# Interface mutations in a nanobody designed against a Helicobacter thioesterase

The target was a YbgC/FadM family acyl-CoA thioesterase from Helicobacter.

Target sequence: MTNYVFYDDTDCGGIVYHSNYITFCERARSYIFFENGIFPHEISSEESRGFVVRSVDSKFFYPLQFADKYEVKSKVLELKHTSLNVRQEIFKIDSINAKNKIESPILSFCATINLAYIDLKTKKPSKIPEHLREILLKYL

Starting nanobody, numbered sequentially along the chain: QVQLQESGGGLVQPGGSLRLSCAASGTTLEDHWVGWYRQAPGKERELVASIVGGDLTGYAESVEGRFTISRDNVKNTLYLQMNSLKPEDTAMYYCRDFYTGSWGQGTQVTVSS

Predicted starting complex, target first:
Amino acid sequence: MTNYVFYDDTDCGGIVYHSNYITFCERARSYIFFENGIFPHEISSEESRGFVVRSVDSKFFYPLQFADKYEVKSKVLELKHTSLNVRQEIFKIDSINAKNKIESPILSFCATINLAYIDLKTKKPSKIPEHLREILLKYL
Amino acid sequence: QVQLQESGGGLVQPGGSLRLSCAASGTTLEDHWVGWYRQAPGKERELVASIVGGDLTGYAESVEGRFTISRDNVKNTLYLQMNSLKPEDTAMYYCRDFYTGSWGQGTQVTVSS
């Protein structure tokens, strides 16, 4: 998943807010399902199920700036019945600002993210549906 | 005028320790994304460690577990504690403030058996 850094992603100095790296990772995870035409959430009048983040172990290396182009690379490390671990890495790959051009990709941020599939009303673990598992297995 | 001044480099034996300091003037480093880079002879500058906010850090794989980046907001100073030093850690070490785009002049670290 690639995108540009927009003005709304940044502080007054044009540097991406550190919390927005997690947002970029979430968008990349959602894009995995959207690209396959899949809604990764189960909703009905009586039950609602979906993925939630349980923990994030993150490392911050290099700031993204306004008009940078970035890529989020996502890899499933472990896929269990009700949870998974995902490694996500954000690279700066280009910039429209000539002063910020680079010759090769720069690792900006990485995280290991634990996700649980839960019943959103009861907060109890729920089995990841097979059609979601099939998509996630492509990212091992 | 923004100035970053590194200090604490020197000659040390393998397995030794050094603490580098980077004193800032003309800007406040608090809440800035800041870091340490190093450049060995004939090589490009490479990131060693970075910090943003109070404790959000990243380390190069080659130094993880041996080096610790920290910041003293009262002294407006960035630190790099370097433990278990190896000959391959020999380089000129620079601090960088990403918010202002500023670099320090550098401090030499030499690890020699």
């Amino acid at each position: 998943m690639t995108n540009y850094v927009f003005y709304d992603d940044t502080d007054c100095g044009g540097i991406v807010y550190h919390s927005n790296y997690i947002t970029f990772c979430e968008r990349a995870r959602s894009y995995i399902f959207f690209e396959n035409g899949i809604f990764p959430h189960e909703i009905s009048s009586e039950e609602s199920r979906g993925f939630v983040v349980r923990s994030v172990d993150s490392k911050f290396f290099y700031p993204l700036q306004f008009a940078d182009k970035y890529e989020v690379k996502s890899k499933v490390l472990e896929l269990k019945h009700t949870s998974l671990n995902v490694r996500q890495e954000i690279f700066k790959i280009d910039s429209i600002n000539a002063k910020n051009k680079i010759e090769s990709p720069i690792l900006s941020f990485c995280a290991t993210i634990n996700l649980a599939y839960i019943d959103l009303k009861t907060k109890k673990p729920s089995k990841i549906p097979e059609h979601l598992r099939e998509i996630l297995l492509k990212y091992l | 005028q923004v100035q970053l001044q590194e200090s604490g480099g020197g000659l040390v034996q393998p397995g030794g320790s050094l603490r580098l300091s980077c004193a800032a003037s003309g800007t406040t480093l608090e809440d800035h994304w800041v870091g340490w880079y190093r450049q060995a002879p004939g090589k490009e500058r490479e990131l060693v460690a970075s910090i943003v906010g109070g404790d959000l850090t990243g380390y190069a794989e080659s130094v993880e577990g041996r080096f610790t980046i920290s910041r003293d907001n009262v002294k407006n100073t960035l630190y790099l504690q370097m433990n278990s030093l190896k000959p391959e850690d020999t380089a000129m070490y620079y601090c960088r403030d990403f918010y202002t785009g500023s670099w320090g002049q550098g401090t030499q670290v030499t690890v020699s058996s």

All structures and effects on binding described here were computed, and none was confirmed by experiment.

## 1. Ser50Phe

Ser50, in CDR2 of the binder, formed hydrogen bonds with the backbone of the target's Phe60 and Phe61. The Ser50Phe variant was predicted to bind far more weakly than the starting design, which remained the baseline. The candidate could not be placed reliably on the target. Phenylalanine lacks a hydroxyl and is much larger than serine, so it probably removed a polar anchor while crowding the target's main chain.

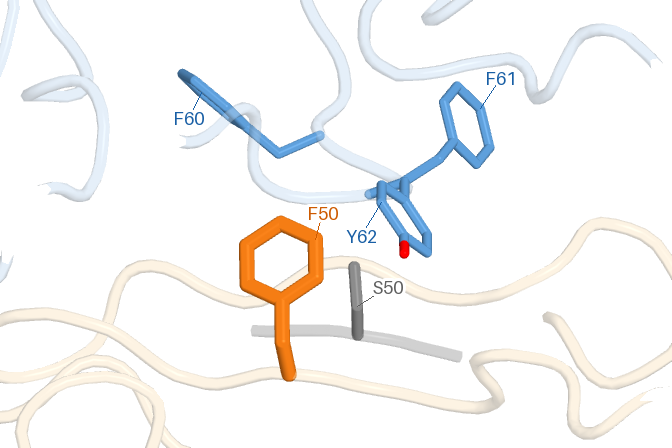
Ser50Phe near the target's Phe60, Phe61 and Tyr62, with the old side chain in gray, the new one in orange and target residues in blue. Here and below, any dashes link polar atoms that lie close in one sampled model; a bond that most other predictions lack is treated as absent in the text.

## 2. Ser50Gly/Gly58Ala/Arg96Gly

This candidate altered the binder's Ser50, its CDR2 neighbour Gly58, which shared a backbone hydrogen bond with the target's Phe60, and Arg96 in CDR3, which only grazed the target's Tyr62. Modelled with the target, the variant appeared to be a much weaker binder and was discarded. No dependable arrangement of the complex emerged. Losing the serine hydroxyl or adding a methyl group beside the paired backbones could each have contributed, as could removing the arginine, but their effects were not separable.

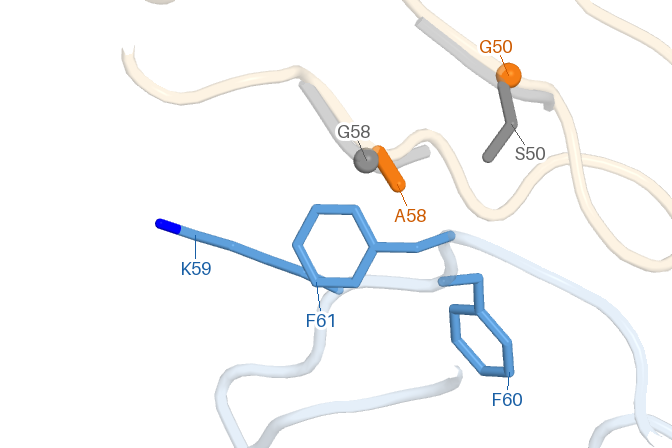
Gly58Ala and Ser50Gly, superimposed on the baseline pose, beside the target's Lys59, Phe60 and Phe61.

## 3. His32Asn

His32, in the binder's CDR1, made no persistent contact with the target. If His32Asn were made, binding would probably be compromised, and the baseline was therefore kept. The asparagine also stayed clear of the target, while the binder's Tyr99 gained a hydrogen bond and packing with the target's Asp11. These contacts did not explain the decline, although they showed that an added hydrogen bond need not mean a better design.

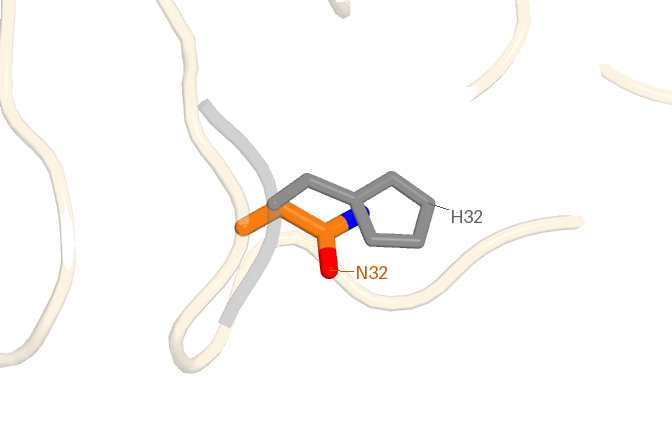
His32Asn, with no target residue near enough to be shown.

## 4. Ser50Met

Here methionine replaced the binder serine that bonded to the main chain of the target's Phe60 and Phe61. Predicted binding with Ser50Met worsened sharply, and the mutation was dropped. The position of the binder on the target became uncertain. Neither a flexible hydrophobic chain nor a rigid ring had been able to stand in for serine, which, together with the glycine-containing candidate, suggested a need for both small size and a hydroxyl.

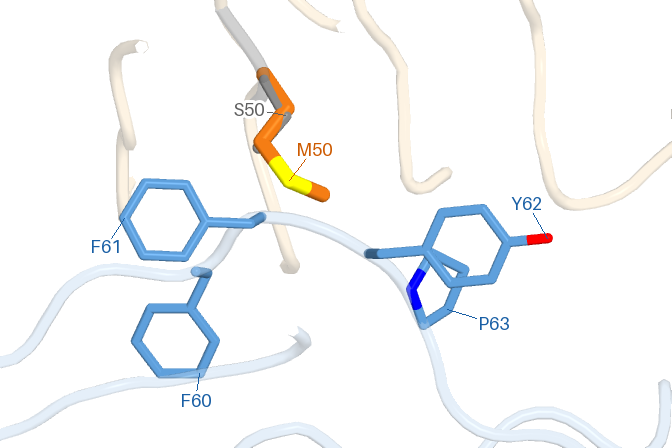
Ser50Met, overlaid on the baseline pose, with the target's Phe60, Phe61, Tyr62 and Pro63.

## 5. Gly58Val

The binder's Gly58, like the adjacent Thr57, paired through its backbone with Phe60 on a strand of the target. Against the baseline, Gly58Val was computed to bind far more weakly and was not retained. It yielded no trustworthy complex. Valine can form the same backbone bond in principle, so the likelier problem was a side chain obstructing close approach or distorting the local conformation. That reading also fitted the earlier candidate containing Gly58Ala.

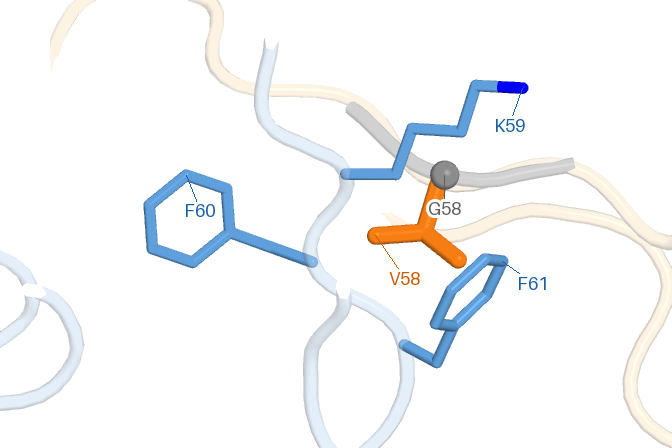
Gly58Val, placed in the baseline pose, next to the target's Lys59, Phe60 and Phe61.

## 6. Tyr59Leu

Tyr59, in the binder's CDR2, made only marginal contact with the target's Phe61. In this binder, Tyr59Leu reduced predicted binding, so tyrosine stayed. Leucine kept the same faint contact, leaving no obvious explanation at the interface. The tyrosine may have helped support the neighbouring binder segment that paired with the target.

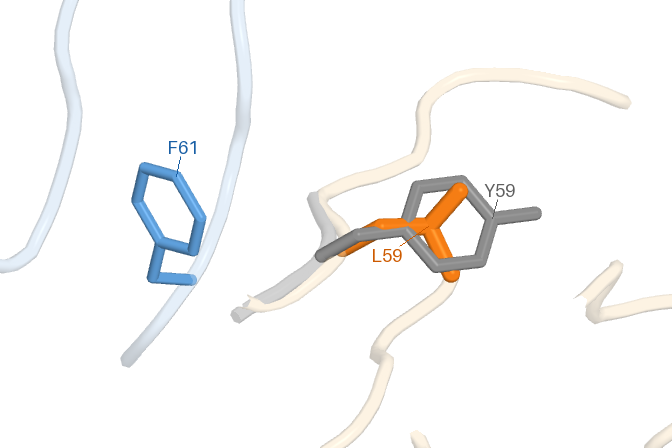
Tyr59Leu and the target's Phe61.

## 7. Gly101Asp

Gly101, in the binder's CDR3, had no lasting interaction with the target. The Gly101Asp variant was expected to show stronger binding than the baseline and took its place. The aspartate formed no stable contact either, so any benefit was presumably indirect. Replacing glycine restricts backbone freedom and might have steadied the loop, but the contacts offered no evidence for this.

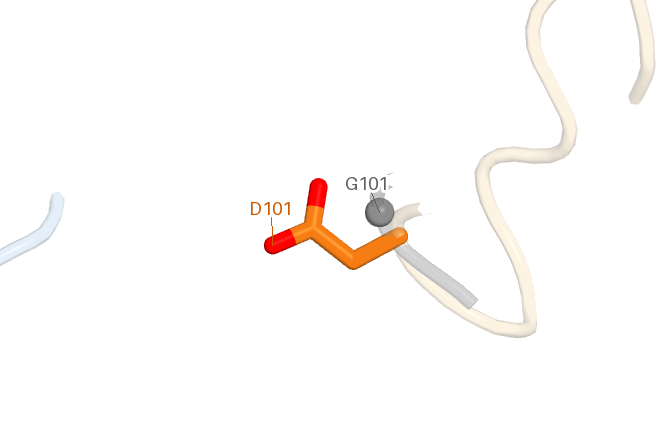
Gly101Asp, which had no target residue close enough to draw.

## 8. Phe98Met

Phe98, in the binder's CDR3, rested against Tyr62 and Pro63 in a loop of the target. In the modelled complex, the Phe98Met variant seemed a far weaker binder, and the Gly101Asp baseline stood. Methionine still reached both residues, but the binder's Tyr99 lost its contact with the target's Gly13. A flat ring generally fits well against tyrosine and proline, and a flexible chain may have provided a poorer surface and less support for the adjoining residue.

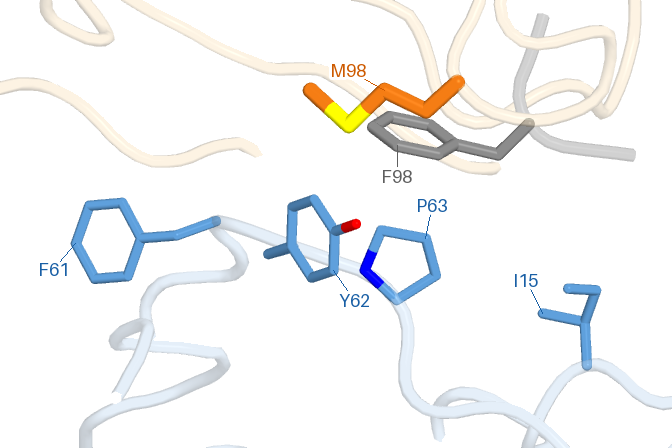
Phe98Met among the target's Ile15, Phe61, Tyr62 and Pro63.

## 9. Trp33Ile/Tyr59Gln/Phe98Tyr

Trp33, in the binder's CDR1, lay against the target's Tyr21, Phe60, Phe61, Tyr62 and Pro63. It was mutated along with binder Tyr59, at the fringe of target Phe61, and binder Phe98, beside target Tyr62 and Pro63. Were these mutations made, binding would probably be severely impaired, and none was carried forward. The complex could not be modelled with confidence. Isoleucine was unlikely to cover the aromatic patch as the broad indole had, although the other two mutations could also have been responsible.

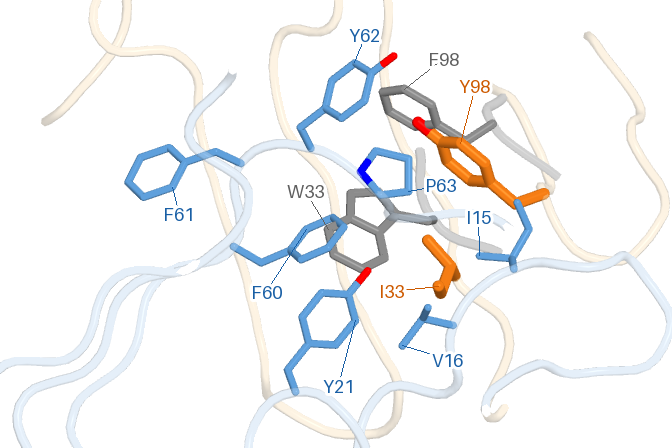
Trp33Ile and Phe98Tyr, with target residues including Tyr21, Phe60, Phe61, Tyr62 and Pro63.

## 10. Trp33Phe/Gly53Ile/Tyr59Phe

This candidate changed the binder's Trp33 on the aromatic patch, together with Gly53 and Tyr59 in CDR2, which brushed the target's His18 and Phe61, respectively. Computed binding with the three mutations fell steeply, leaving the baseline unchanged. No reliable binding mode was found. Retaining aromatic rings at binder positions 33 and 59 was not sufficient in this combination. The smaller ring at 33 may have left a gap, or isoleucine may have strained the CDR2 loop.

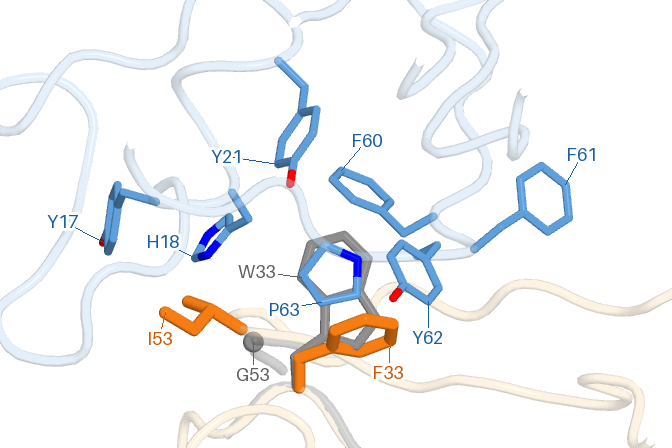
Trp33Phe and Gly53Ile, superimposed on the baseline pose, near target residues including His18, Tyr21, Phe60 and Tyr62.

## 11. Asp31Gly/Tyr99His

Asp31, in the binder's CDR1, did not consistently engage the target, whereas Tyr99 in CDR3 lay against the target's Asp11 and Gly13 in the current baseline. Compared with that design, Asp31Gly/Tyr99His was predicted to bind more strongly, and it became the baseline with Gly101Asp retained. Gly31 remained out of contact, while His99 formed a hydrogen bond with the target's Asp11 and leaned on its Ile15. A compact ring able to donate a hydrogen bond plausibly suited this mixed acidic and hydrophobic loop, but a contribution from Asp31Gly could not be excluded.

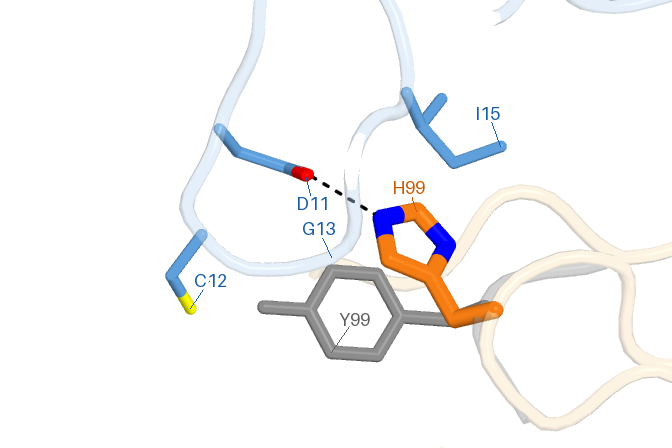
Tyr99His beside the target's Asp11, Cys12, Gly13 and Ile15.

## 12. Leu56Gly

Leu56, in the binder's CDR2, was in contact with the target's helical His18 and with its Phe60. Leu56Gly did not appreciably alter predicted binding, and the baseline kept its leucine. Glycine retained only a light touch on the target's Phe60. The leucine's packing therefore seemed dispensable, perhaps because the binder's Val52 and Trp33 also covered that phenylalanine.

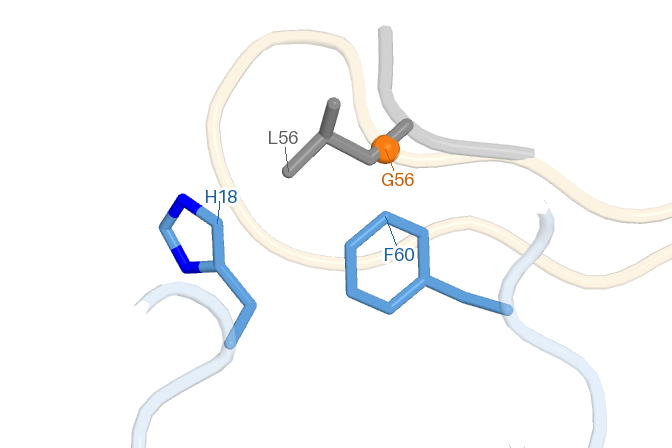
Leu56Gly with the target's His18 and Phe60.

## 13. Trp33Val/Leu56Ile/Phe98Lys

Three hydrophobic binder residues were replaced: Trp33 on the target's aromatic patch, Leu56 against its His18 and Phe60, and Phe98 against its Tyr62 and Pro63. The variant was expected to show far weaker binding than the baseline and was set aside. Its placement on the target was unresolved. Because position 56 had tolerated complete removal of its side chain, the loss of the two aromatic rings was the more plausible cause, though no mutation was isolated.

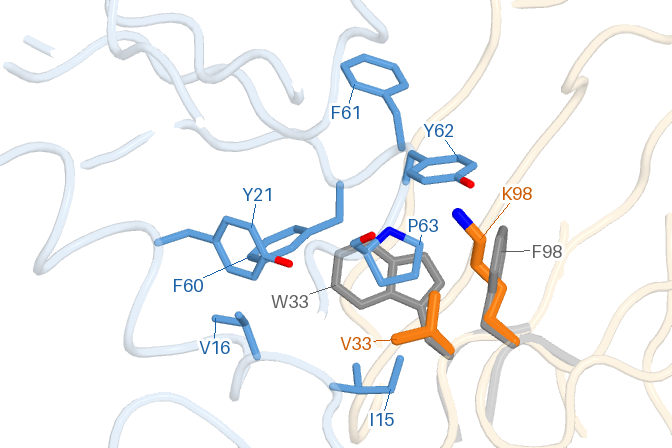
Trp33Val and Phe98Lys, overlaid on the baseline pose, with target residues including Ile15, Tyr21, Phe60, Tyr62 and Pro63.

## 14. Asp55Gly/Leu56Gly/Phe98Trp

The binder's Asp55, in CDR2, had no regular partner on the target. It was mutated with Leu56, which met the target's His18 and Phe60, and Phe98, which met its Tyr62 and Pro63. Modelled in the complex, this variant appeared to be a stronger binder and was adopted as the baseline. Gly55 made no sustained contact, Gly56 skimmed the target's Phe60, and Trp98 kept both of the phenylalanine's partners.

Leu56Gly alone had been neutral, so the gain probably involved one or both of the other mutations. The larger indole may have covered the target's tyrosine and proline more fully, consistent with the poor result for methionine. Alternatively, the additional glycines may have relaxed the CDR2 turn.

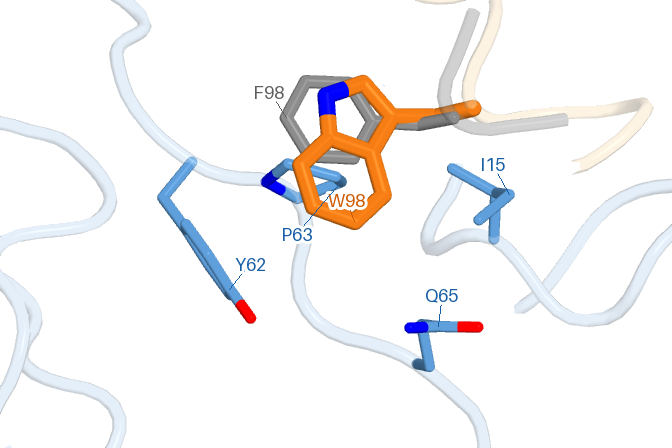
Phe98Trp near the target's Ile15, Tyr62, Pro63 and Gln65.

## 15. Gly53Glu/Gly58Glu/Tyr59Val

All three mutations fell in the binder's CDR2, where Gly53 lay just within reach of the target's His18, Gly58 bonded to the backbone of its Phe60, and Tyr59 grazed its Phe61. If they were introduced, binding would probably be greatly weakened, so the baseline was preserved. No credible pose was obtained. The result agreed with the separate penalties for Gly58Val and Tyr59Leu, and the effect of Gly53Glu remained unknown.

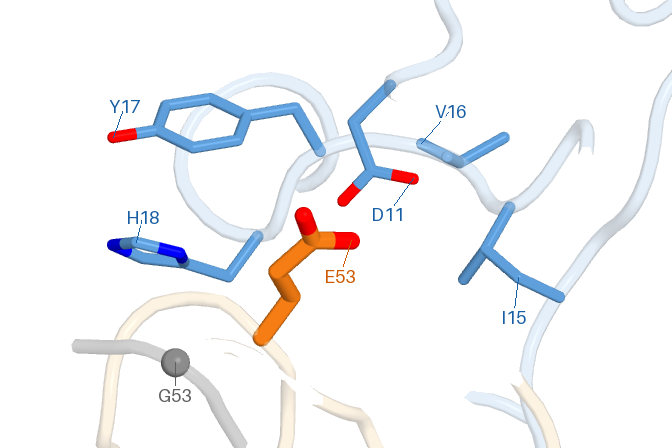
Gly53Glu, placed in the baseline pose, near the target's Asp11, Ile15, Val16, Tyr17 and His18.

## The resulting design and the preferences of the target

The best design was candidate 14, which carried Asp31Gly/Asp55Gly/Leu56Gly/Phe98Trp/Tyr99His/Gly101Asp. It was predicted to bind far better than the starting nanobody, through a confidently modelled interface.

Final sequence: QVQLQESGGGLVQPGGSLRLSCAASGTTLEGHWVGWYRQAPGKERELVASIVGGGGTGYAESVEGRFTISRDNVKNTLYLQMNSLKPEDTAMYYCRDWHTDSWGQGTQVTVSS

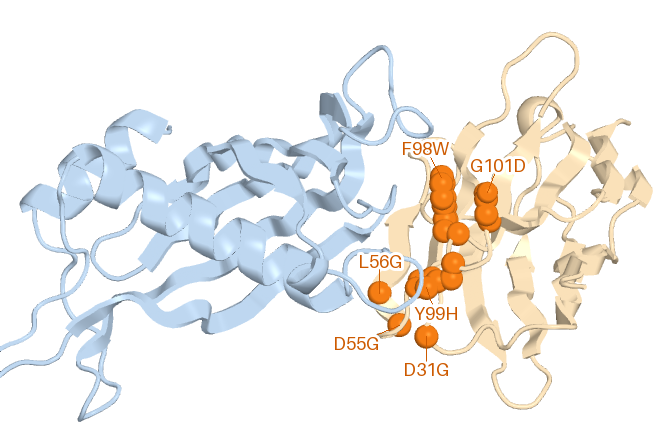
The whole final complex, with the target in pale blue, the binder in pale orange and side chains that differ from the start as orange spheres.

The predictions favored a binder that approached the target's Phe60 strand closely. Binder Thr57 and Gly58 paired with that residue's backbone, and Ser50 added a further hydrogen bond to it. A small hydroxyl side chain at position 50 and no side chain at 58 appeared to suit this arrangement best.

Around that anchor, the models preferred broad aromatic surfaces. Binder Trp33 spanned the target's Tyr21 and Phe60 through Pro63, and every candidate that replaced it fared badly, although always with other mutations present. Binder position 98 accommodated phenylalanine or tryptophan against target Tyr62 and Pro63. At the margins, binder Val52 covered target His18 and Phe60, framework Leu47 met target Phe61, and framework Glu64 formed a salt bridge with target Lys59, though none of these was varied. Binder His99 offered a hydrogen-bonding ring to the target's Asp11 and Ile15.

The predictions argued against bulk at binder positions 50 and 58, smaller side chains at 33, and non-aromatic ones at 98. Visible contact was an incomplete guide elsewhere: the binder's Leu56 was expendable, whereas His32, Tyr59 and Asp101 were each preferred to the alternative tested alone, despite touching the target little or not at all.